A nanobody against a bacterial tyrosine-type recombinase/integrase

Target sequence: MLAWADIRPGDILKATRKTNYARVDAKDLPRLLNQIEVYPGAHVTRLAMKLMALTFVRTGELIGARWEEFDLPAARWDIPAERMKMRTPHIVPLATQTLEVLGMLRELSGNSEWVFPGDRNAKQHMSNNTILKCLERMGYKGEMTGHGFRGLASTILHEQGYAHEHIELQLAHAPRNAVSAAYNHALHLKARAKMMQDWTDFLELAQRGGKILPFEGAAA

Starting nanobody (VHH): QVQLVESGGGLVQAGGSLRLSCAASGSISSIYLMGWYRQAPGKQRDFLAVINEGGGTDYADSVKGRFTISRDNAKNTAYLQMNSLKVEDTAVYYCAAIVYGEYLIRYWGQGTQVTVSS

Predicted complex (target, then binder):
């Protein structure tokens, strides 16, 4: 697994060729978030990239999302075991900003079974390459992937002092114990919900700080 | 480690003004941005305003035109001027900062109470 102590942002970027380890430095995150915010392509695609950052699920888990998996009033997304790499269910607590994105998506694709319907074929979900191609068009070829958000989240949350166990649970990393596996996905849900709200608050703050251009002669 | 200390909160009548201060201290290399949030009882923490190192600002729509953020880089201090206060502005106001290091590290202040009476 990607342990924060063993991986630095620069080392991740140096190992980017044909792997899921590519990610930008944390210092570049505000710029990336702003580029996503102003992305000129389809609304559904822009919102998919935002949701990748906010939830840091795996790309396949995101693009295959079905509306039936979401309980918006309870602010949770339950990903069934058959859609997870580890074949155990996964709960994603939904922060305020994440619910806002889902509200916009519901206006765009609420009549589909897919949250992210395919551009050419709405009976299928978005292509696995769509997010990667968008990141490449923004200038991040070889420097960032959809999975790069997971490495960024792990590194930043550990540095900010969140519990390793909570971070690992939210990354849906495999447990070592069979008894733990049966209930692991629901452990510490209140703490994880707080962590996910704090994560999305951090992203919003960073994005807002990065979109502001200094003005010569202006105070504000 | 960086510490953020808010001050300037208190009781004020609707229509009044308050100025909050947030002083950053400790091992400060460079502050990328400073910002303000608020949290009313039983509600989520809401973003209000941010100012970056170059003086650029952004505001939540709910406070645009009433609140102004500013910054004194020499004192590592951010200010929030709050005008035309309403009862619904009652909350604990928190300062936040993101500091450059190898990573971007966010710090929170302890909060200062603002109470707006009708």
């Amino acid at each position: 697994m990607l342990a924060w102590a063993d991986i630095r942002p620069g080392d991740i970027l140096k190992a980017t060729r044909k792997t899921n380890y590519a990610r930008v430095d944390a210092k570049d995150l505000p710029r990336l978030l702003n580029q996503i915010e102003v992305y000129p392509g389809a609304h559904v695609t822009r919102l998919a990239m935002k949701l990748m950052a906010l939830t840091f699920v795996r790309t396949g888990e995101l693009i295959g999302a079905r509306w039936e998996e979401f309980d918006l009033p309870a602010a949770r997304w339950d990903i069934p075991a058959e859609r997870m790499k580890m074949r155990t269910p996964h709960i994603v607590p939904l922060a305020t900003q994440t619910l806002e994105v889902l509200g916009m998506l519901r206006e765009l694709s609420g009549n589909s079974e897919w949250v992210f319907p395919g551009d050419r074929n709405a009976k299928q979900h978005m292509s696995n390459n769509t997010i990667l191609k968008c990141l490449e068009r923004m200038g991040y070829k070889g420097e960032m992937t959809g999975h790069g958000f997971r490495g960024l989240a792990s590194t930043i949350l550990h540095e900010q002092g969140y519990a390793h166990e909570h971070i690992e649970l939210q990354l849906a990393h495999a447990p070592r114990n069979a008894v733990s596996a049966a209930y692991n996905h629901a452990l510490h849900l209140k703490a994880r919900a707080k962590m996910m709200q704090d994560w999305t608050d951090f992203l919003e703050l960073a994005q807002r700080g990065g979109k502001i251009l200094p003005f010569e002669g202006a105070a504000a | 480690q960086v510490q953020l200390v808010e001050s300037g909160g208190g009781l004020v009548q609707a229509g009044g003004s308050l100025r909050l201060s947030c002083a950053a201290s400790g091992s400060i290399s460079s502050i990328y941005l400073m910002g303000w949030y608020r949290q009313a009882p039983g509600k989520q923490r809401d973003f209000l305003a941010v100012i970056n190192e170059g003086g650029g600002t952004d505001y939540a729509d709910s406070v645009k035109g009433r609140f102004t953020i500013s910054r004194d880089n020499a004192k590592n201090t951010a200010y929030l001027q709050m005008n035309s206060l309403k009862v619904e502005d009652t909350a604990v106001y928190y300062c936040a900062a993101i500091v450059y290091g190898e990573y971007l590290i966010r710090y929170w202040g302890q909060g200062t109470q603002v109470t707006v009476s009708s």

The site centres on a target helix that presents hydrophobic Phe202, Leu205 and Ala206 between acidic Asp198 and Asp201 at one end and Arg208 and Gly209 at the other. Target Lys27, Pro30 and Glu159 lie nearby.

All structures and binding outcomes here come from computation, not experiment. Residues are numbered sequentially along each chain, without an antibody scheme. Each candidate derives from the parent, the best design so far.

Candidate 1 combines V50E and G54V in CDR2. Val50 rests against target Leu205, Arg208 and Gly209, while Gly54 has no steady partner. The pair is predicted to underperform the parent by far, and no reliable pose emerges. Burying a carboxylate beside Leu205 is plausibly costly, though the loss of a flexible glycine could also matter.

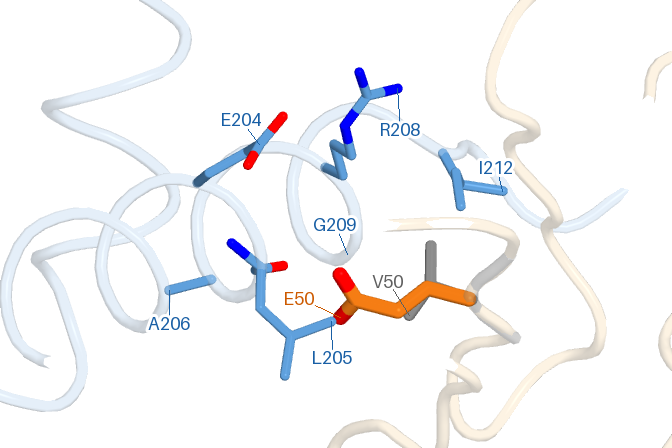
V50E laid onto the parent's pose near target Leu205, Arg208 and Gly209, with the old side chain gray, the new one orange and target residues blue. Dashes in these pictures mark polar contacts in a single prediction; the text follows the consensus of the predictions, so the two can differ.

Candidate 2 carries Y100D in CDR3, where the tyrosine makes no lasting contact. Predicted affinity is about level, and the parent stays. Asp100 forms a salt bridge with target Lys27, but binder Tyr32 loses hydrogen bonds and binder Leu104 leaves target Phe202, so gains and losses may cancel.

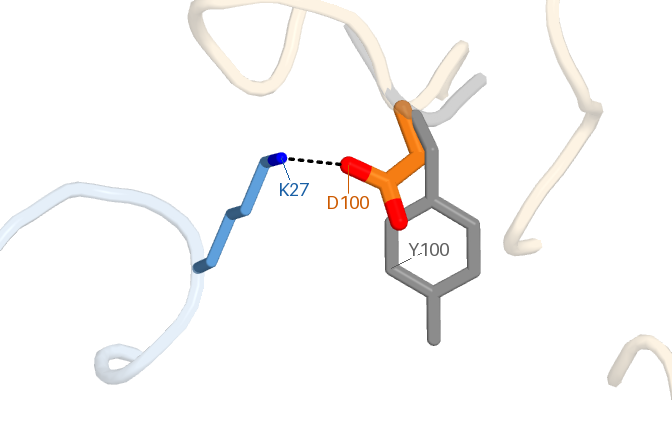
Y100D beside target Lys27.

Candidate 3 pairs G54S with D58N in CDR2. Gly54 is free of the target, whereas Asp58 forms salt bridges with target Arg208 and Lys211. Modelling suggests that the pair greatly hinders recognition, and the binder cannot be placed with confidence. Neutralizing Asp58 is a likely cause, although it is not tested alone.

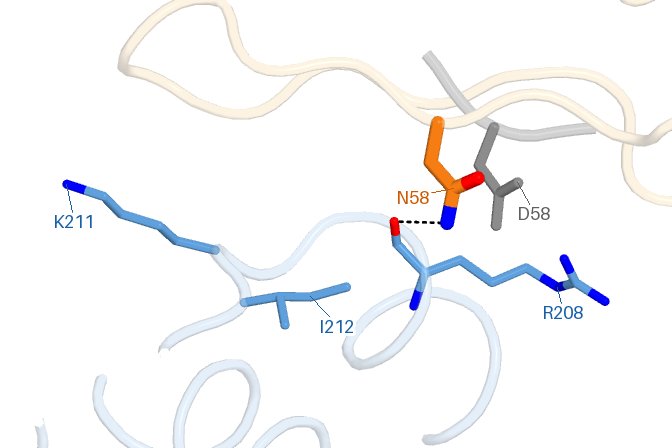
D58N with target Arg208, Lys211 and Ile212.

Candidate 4 introduces G55F and D58E. Gly55 only grazes target Ala219, and Asp58 pairs with target Arg208 and Lys211. The mutations seem to diminish predicted affinity sharply, leaving no dependable pose. Since the charge is preserved, the longer acid or the bulky ring may fit CDR2 poorly.

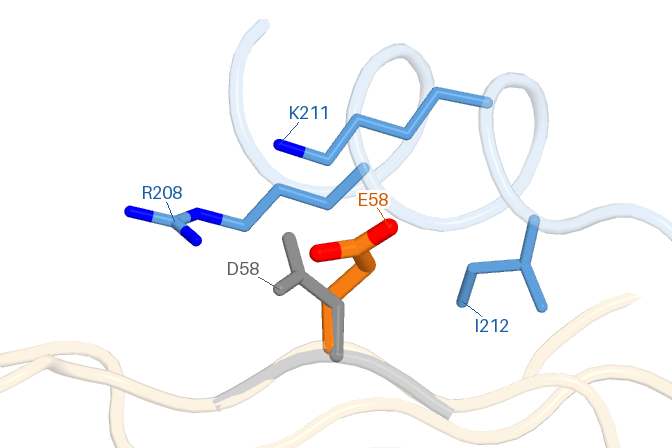
D58E laid onto the parent's pose near target Arg208 and Lys211.

Candidate 5 makes I98V and Y103F in CDR3. Ile98 covers target Phe202, Leu205 and Ala206, and Tyr103 lies against target Thr155 and Glu159. This binder is expected to engage far less tightly than the parent. Without a trustworthy pose, the cost of a smaller hydrophobic group cannot be separated from that of a missing hydroxyl.

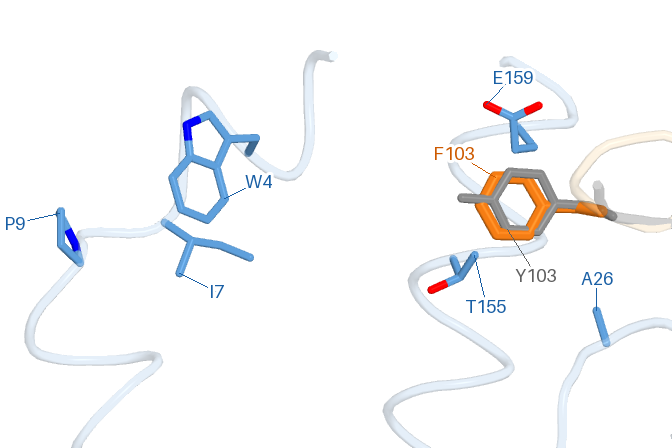
Y103F with target Thr155, Glu159 and their neighbours.

Candidate 6 joins Y103F to I105H, replacing CDR3 residues that both touch target Glu159. Its computed standing is far below the parent's, and its placement is uncertain. The recurrence of Y103F suggests that the hydroxyl matters, but each accompanying mutation could be harmful in itself.

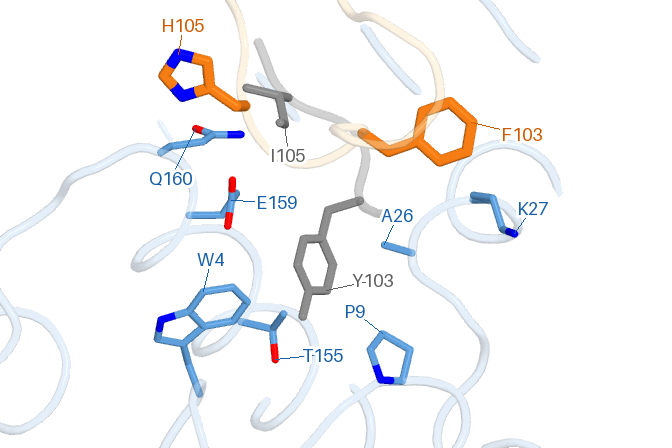
Y103F and I105H laid onto the parent's pose near target Thr155, Glu159 and Gln160.

Candidate 7 carries L33N in CDR1, where leucine contacts target Leu205 and Gly209. Predicted affinity rises greatly, and this becomes the parent. Asn33 hydrogen-bonds to the backbone of Leu205. Binder Phe47 and Asp58 gain packing against target Glu204 and Arg208, respectively, while binder Tyr37 leaves Leu205. Carbonyls near a helix end often lack partners, which may explain why an amide suits this spot.

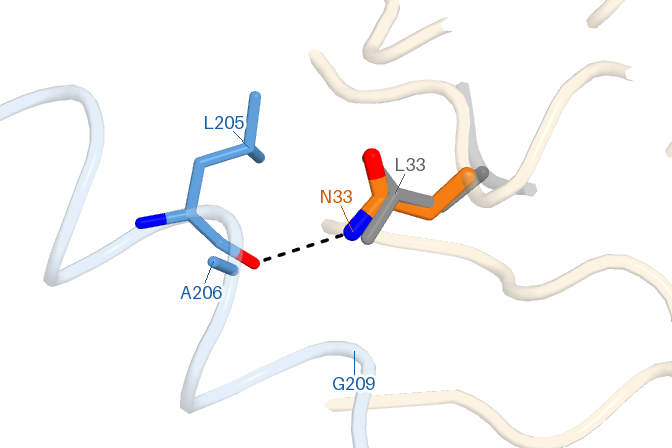
L33N with target Leu205, Ala206 and Gly209.

Candidate 8 combines Y100D and R106L in CDR3. Tyr100 now leans on target Lys27. Arg106 hydrogen-bonds to target Tyr162 and the Asp198 backbone, and touches Phe202. The model suggests that the pair enhances recognition, and both mutations are carried forward. Asp100 forms a salt bridge with Lys27, Leu106 meets target Asp201 and Phe202, and binder Trp108 also reaches Asp201. Y100D was neutral earlier, which points toward leucine's packing, but the parent has since changed.

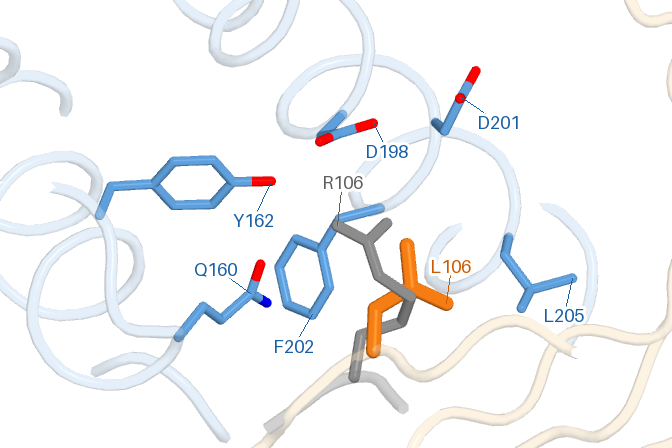
R106L with target Tyr162, Asp198, Asp201 and Phe202.

Candidate 9 brings together D58E and I98V. Asp58 pairs with target Arg208, and Ile98 spans target Phe202, Leu205 and Ala206. These mutations appear to cut modelled affinity severely. Glu58 keeps the salt bridge, but Val98 no longer reaches Ala206, and binder Phe47 loses target Glu204. Other contacts are gained, so the size of the drop is not well explained.

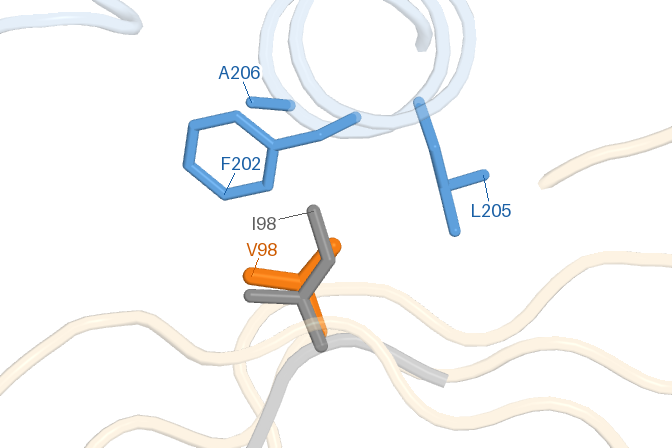
I98V with target Phe202, Leu205 and Ala206.

Candidate 10 makes N33L and L106M. Asn33 bonds to the target's Leu205 backbone and touches Gly209, while Leu106 sits on target Asp201 and Phe202. This binder is predicted to hold less tightly than the parent. Met106 keeps those partners and adds Leu205, but Leu33 cannot form the side-chain hydrogen bond, and binder Asn52 loses its bond to Gly209. Given candidate 7, the reversion is the likelier cause.

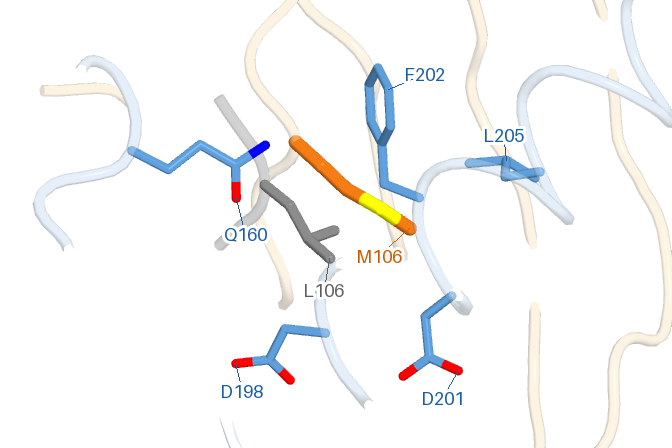
L106M with target Asp201, Phe202 and Leu205.

Candidate 11 tests L106K alone, replacing the leucine on target Asp201 and Phe202. By computation, it underperforms the parent. Lys106 bonds to the target's Asp198 backbone and touches Phe202 and Leu205, but gives up Asp201. No salt bridge appears despite the nearby acids, so the charge may be poorly compensated.

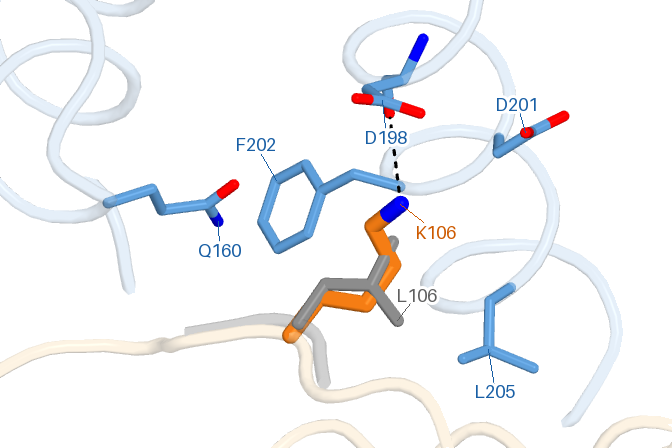
L106K with target Asp198, Asp201, Phe202 and Leu205.

Candidate 12 pairs I105R with L106Y. Ile105 just brushes target Glu159 and Gln160, and Leu106 contacts target Asp201 and Phe202. Expected affinity is essentially flat, so neither mutation is kept. Arg105 forms a salt bridge with Glu159, while Tyr106 touches Phe202 and bonds to Gln160 through its backbone. Losing Asp201, along with binder Leu104's contact with Phe202, may offset these gains.

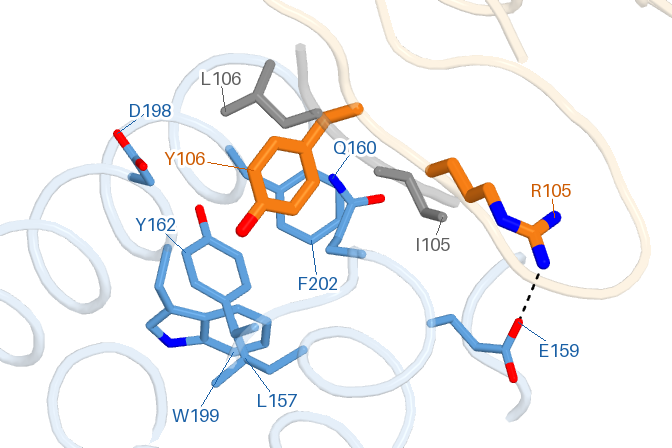
I105R and L106Y with target Glu159, Gln160 and Phe202.

Candidate 13 introduces Y32R and G35S in CDR1. Tyr32 rests on target Pro30, and Gly35 scarcely meets target Leu205. The model indicates that the pair strongly hinders recognition. Arg32 bonds to the target's Lys27 backbone, Ser35 remains marginal, and binder Val50 loses target Gly209. Either the lost ring packing or crowding by serine within the nanobody could be responsible.

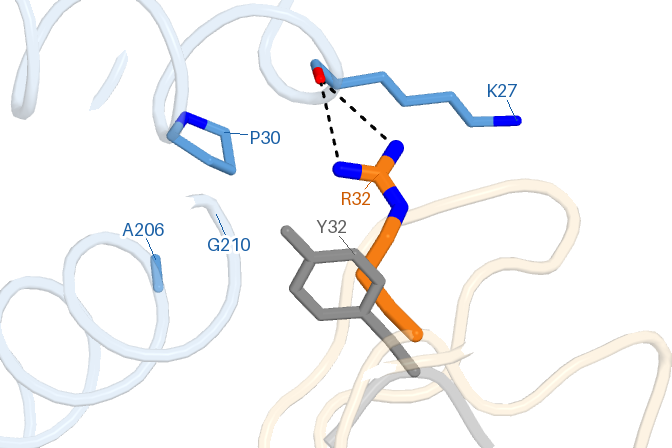
Y32R with target Lys27 and Pro30.

Candidate 14 combines Y32K and I105R. Tyr32 lies on target Pro30, and Ile105 lightly touches target Glu159 and Gln160. The pair seems to enhance predicted affinity, and both pass into the parent. Lys32 bonds to the target's Leu2 backbone and lies against Trp4. Arg105 contacts Gln160, to which binder Leu104 gains a backbone hydrogen bond. The ring at position 32 is thus dispensable here. Engaging the target's N-terminal loop may help, although neither mutation is isolated.

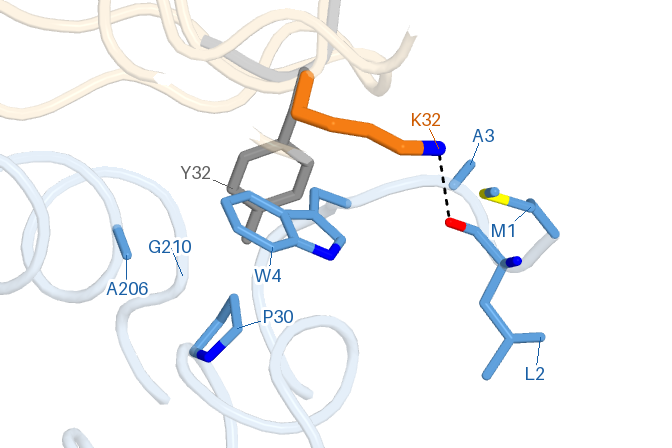
Y32K with target Leu2, Trp4 and Pro30.

Candidate 15 makes N52L and E53A in CDR2. Asn52 touches target Trp4 and Ala5, and hydrogen-bonds to Asp6 and the Gly209 backbone. Glu53 contacts target Ala3 and bonds to the Trp4 backbone. This binder is modelled as engaging far less tightly than the parent. Leu52 settles against target Gly209, Ile212 and Leu213, while Ala53 has no stable contact. The new packing probably cannot replace the hydrogen-bond network.

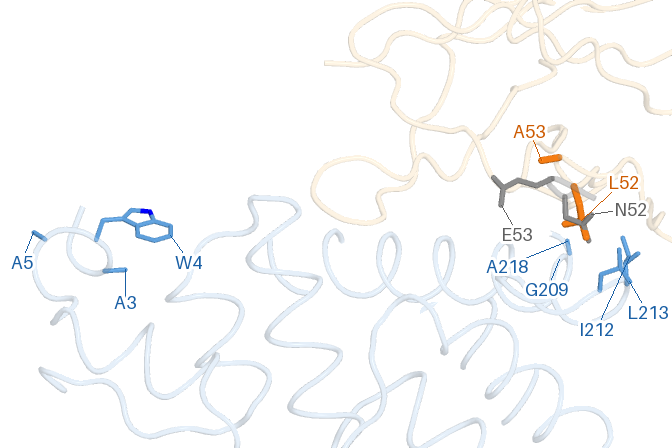
N52L and E53A with target Ala3, Trp4, Gly209, Ile212 and Leu213.

Candidate 16 pairs E53R with Y103L. Glu53 holds target Ala3 and Trp4, and Tyr103 lies against target Glu159. Its predicted standing is far beneath the parent's, with no credible pose. Charge reversal might disturb the loop contacts, or the aromatic residue might be needed.

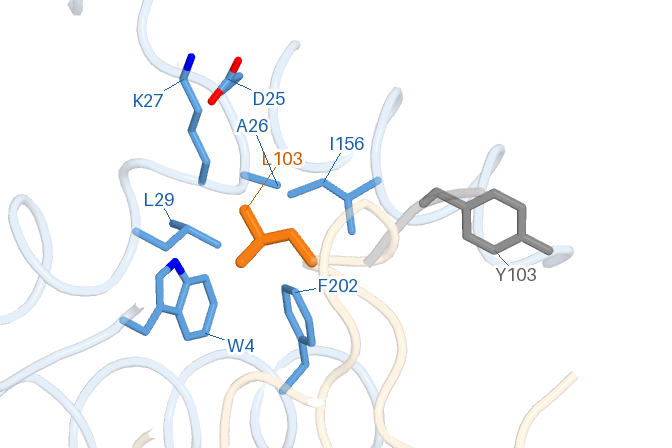
Y103L laid onto the parent's pose near target Trp4, Ala26 and Lys27.

The best design is candidate 14, which carries Y32K, L33N, Y100D, I105R and R106L. It has a confidently modelled interface and is predicted to bind far better than the starting nanobody.

Final sequence: QVQLVESGGGLVQAGGSLRLSCAASGSISSIKNMGWYRQAPGKQRDFLAVINEGGGTDYADSVKGRFTISRDNAKNTAYLQMNSLKVEDTAVYYCAAIVDGEYLRLYWGQGTQVTVSS

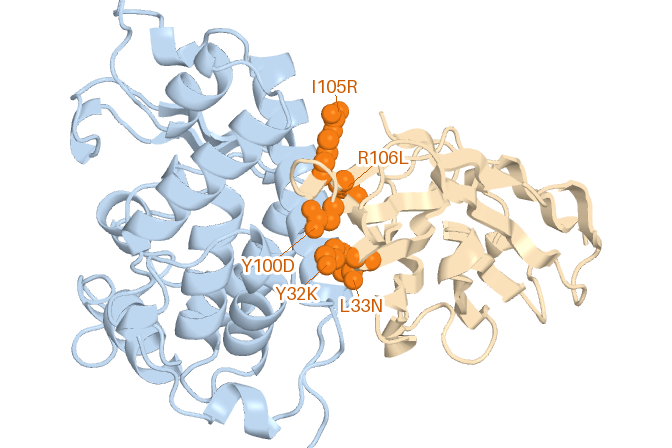
The final complex, with the target pale blue, the binder pale orange and side chains that differ from the start as orange spheres.

The predictions favor hydrophobic cover for target Phe202, Leu205 and Ala206, supplied by binder Val50, Ile98, Leu104 and Leu106. Around this patch they favor well-placed polar groups. The clearest is binder Asn33, whose amide meets the Leu205 backbone, while the short acid of binder Asp58 pairs with target Arg208. Binder Lys32, Asn52 and Glu53 hold the loop around target Trp4, and binder Tyr103 and Arg105 meet target Glu159 and Gln160. An acid at binder position 100 can pair with target Lys27 but shows no benefit alone.

The predictions disfavor leucine at binder position 33 and lysine at 106. On the weaker evidence of paired mutations, they also argue against a charge at 50, a shorter side chain at 98, and replacing Asn52, Glu53, Asp58 or Tyr103, the last two even with close chemical relatives.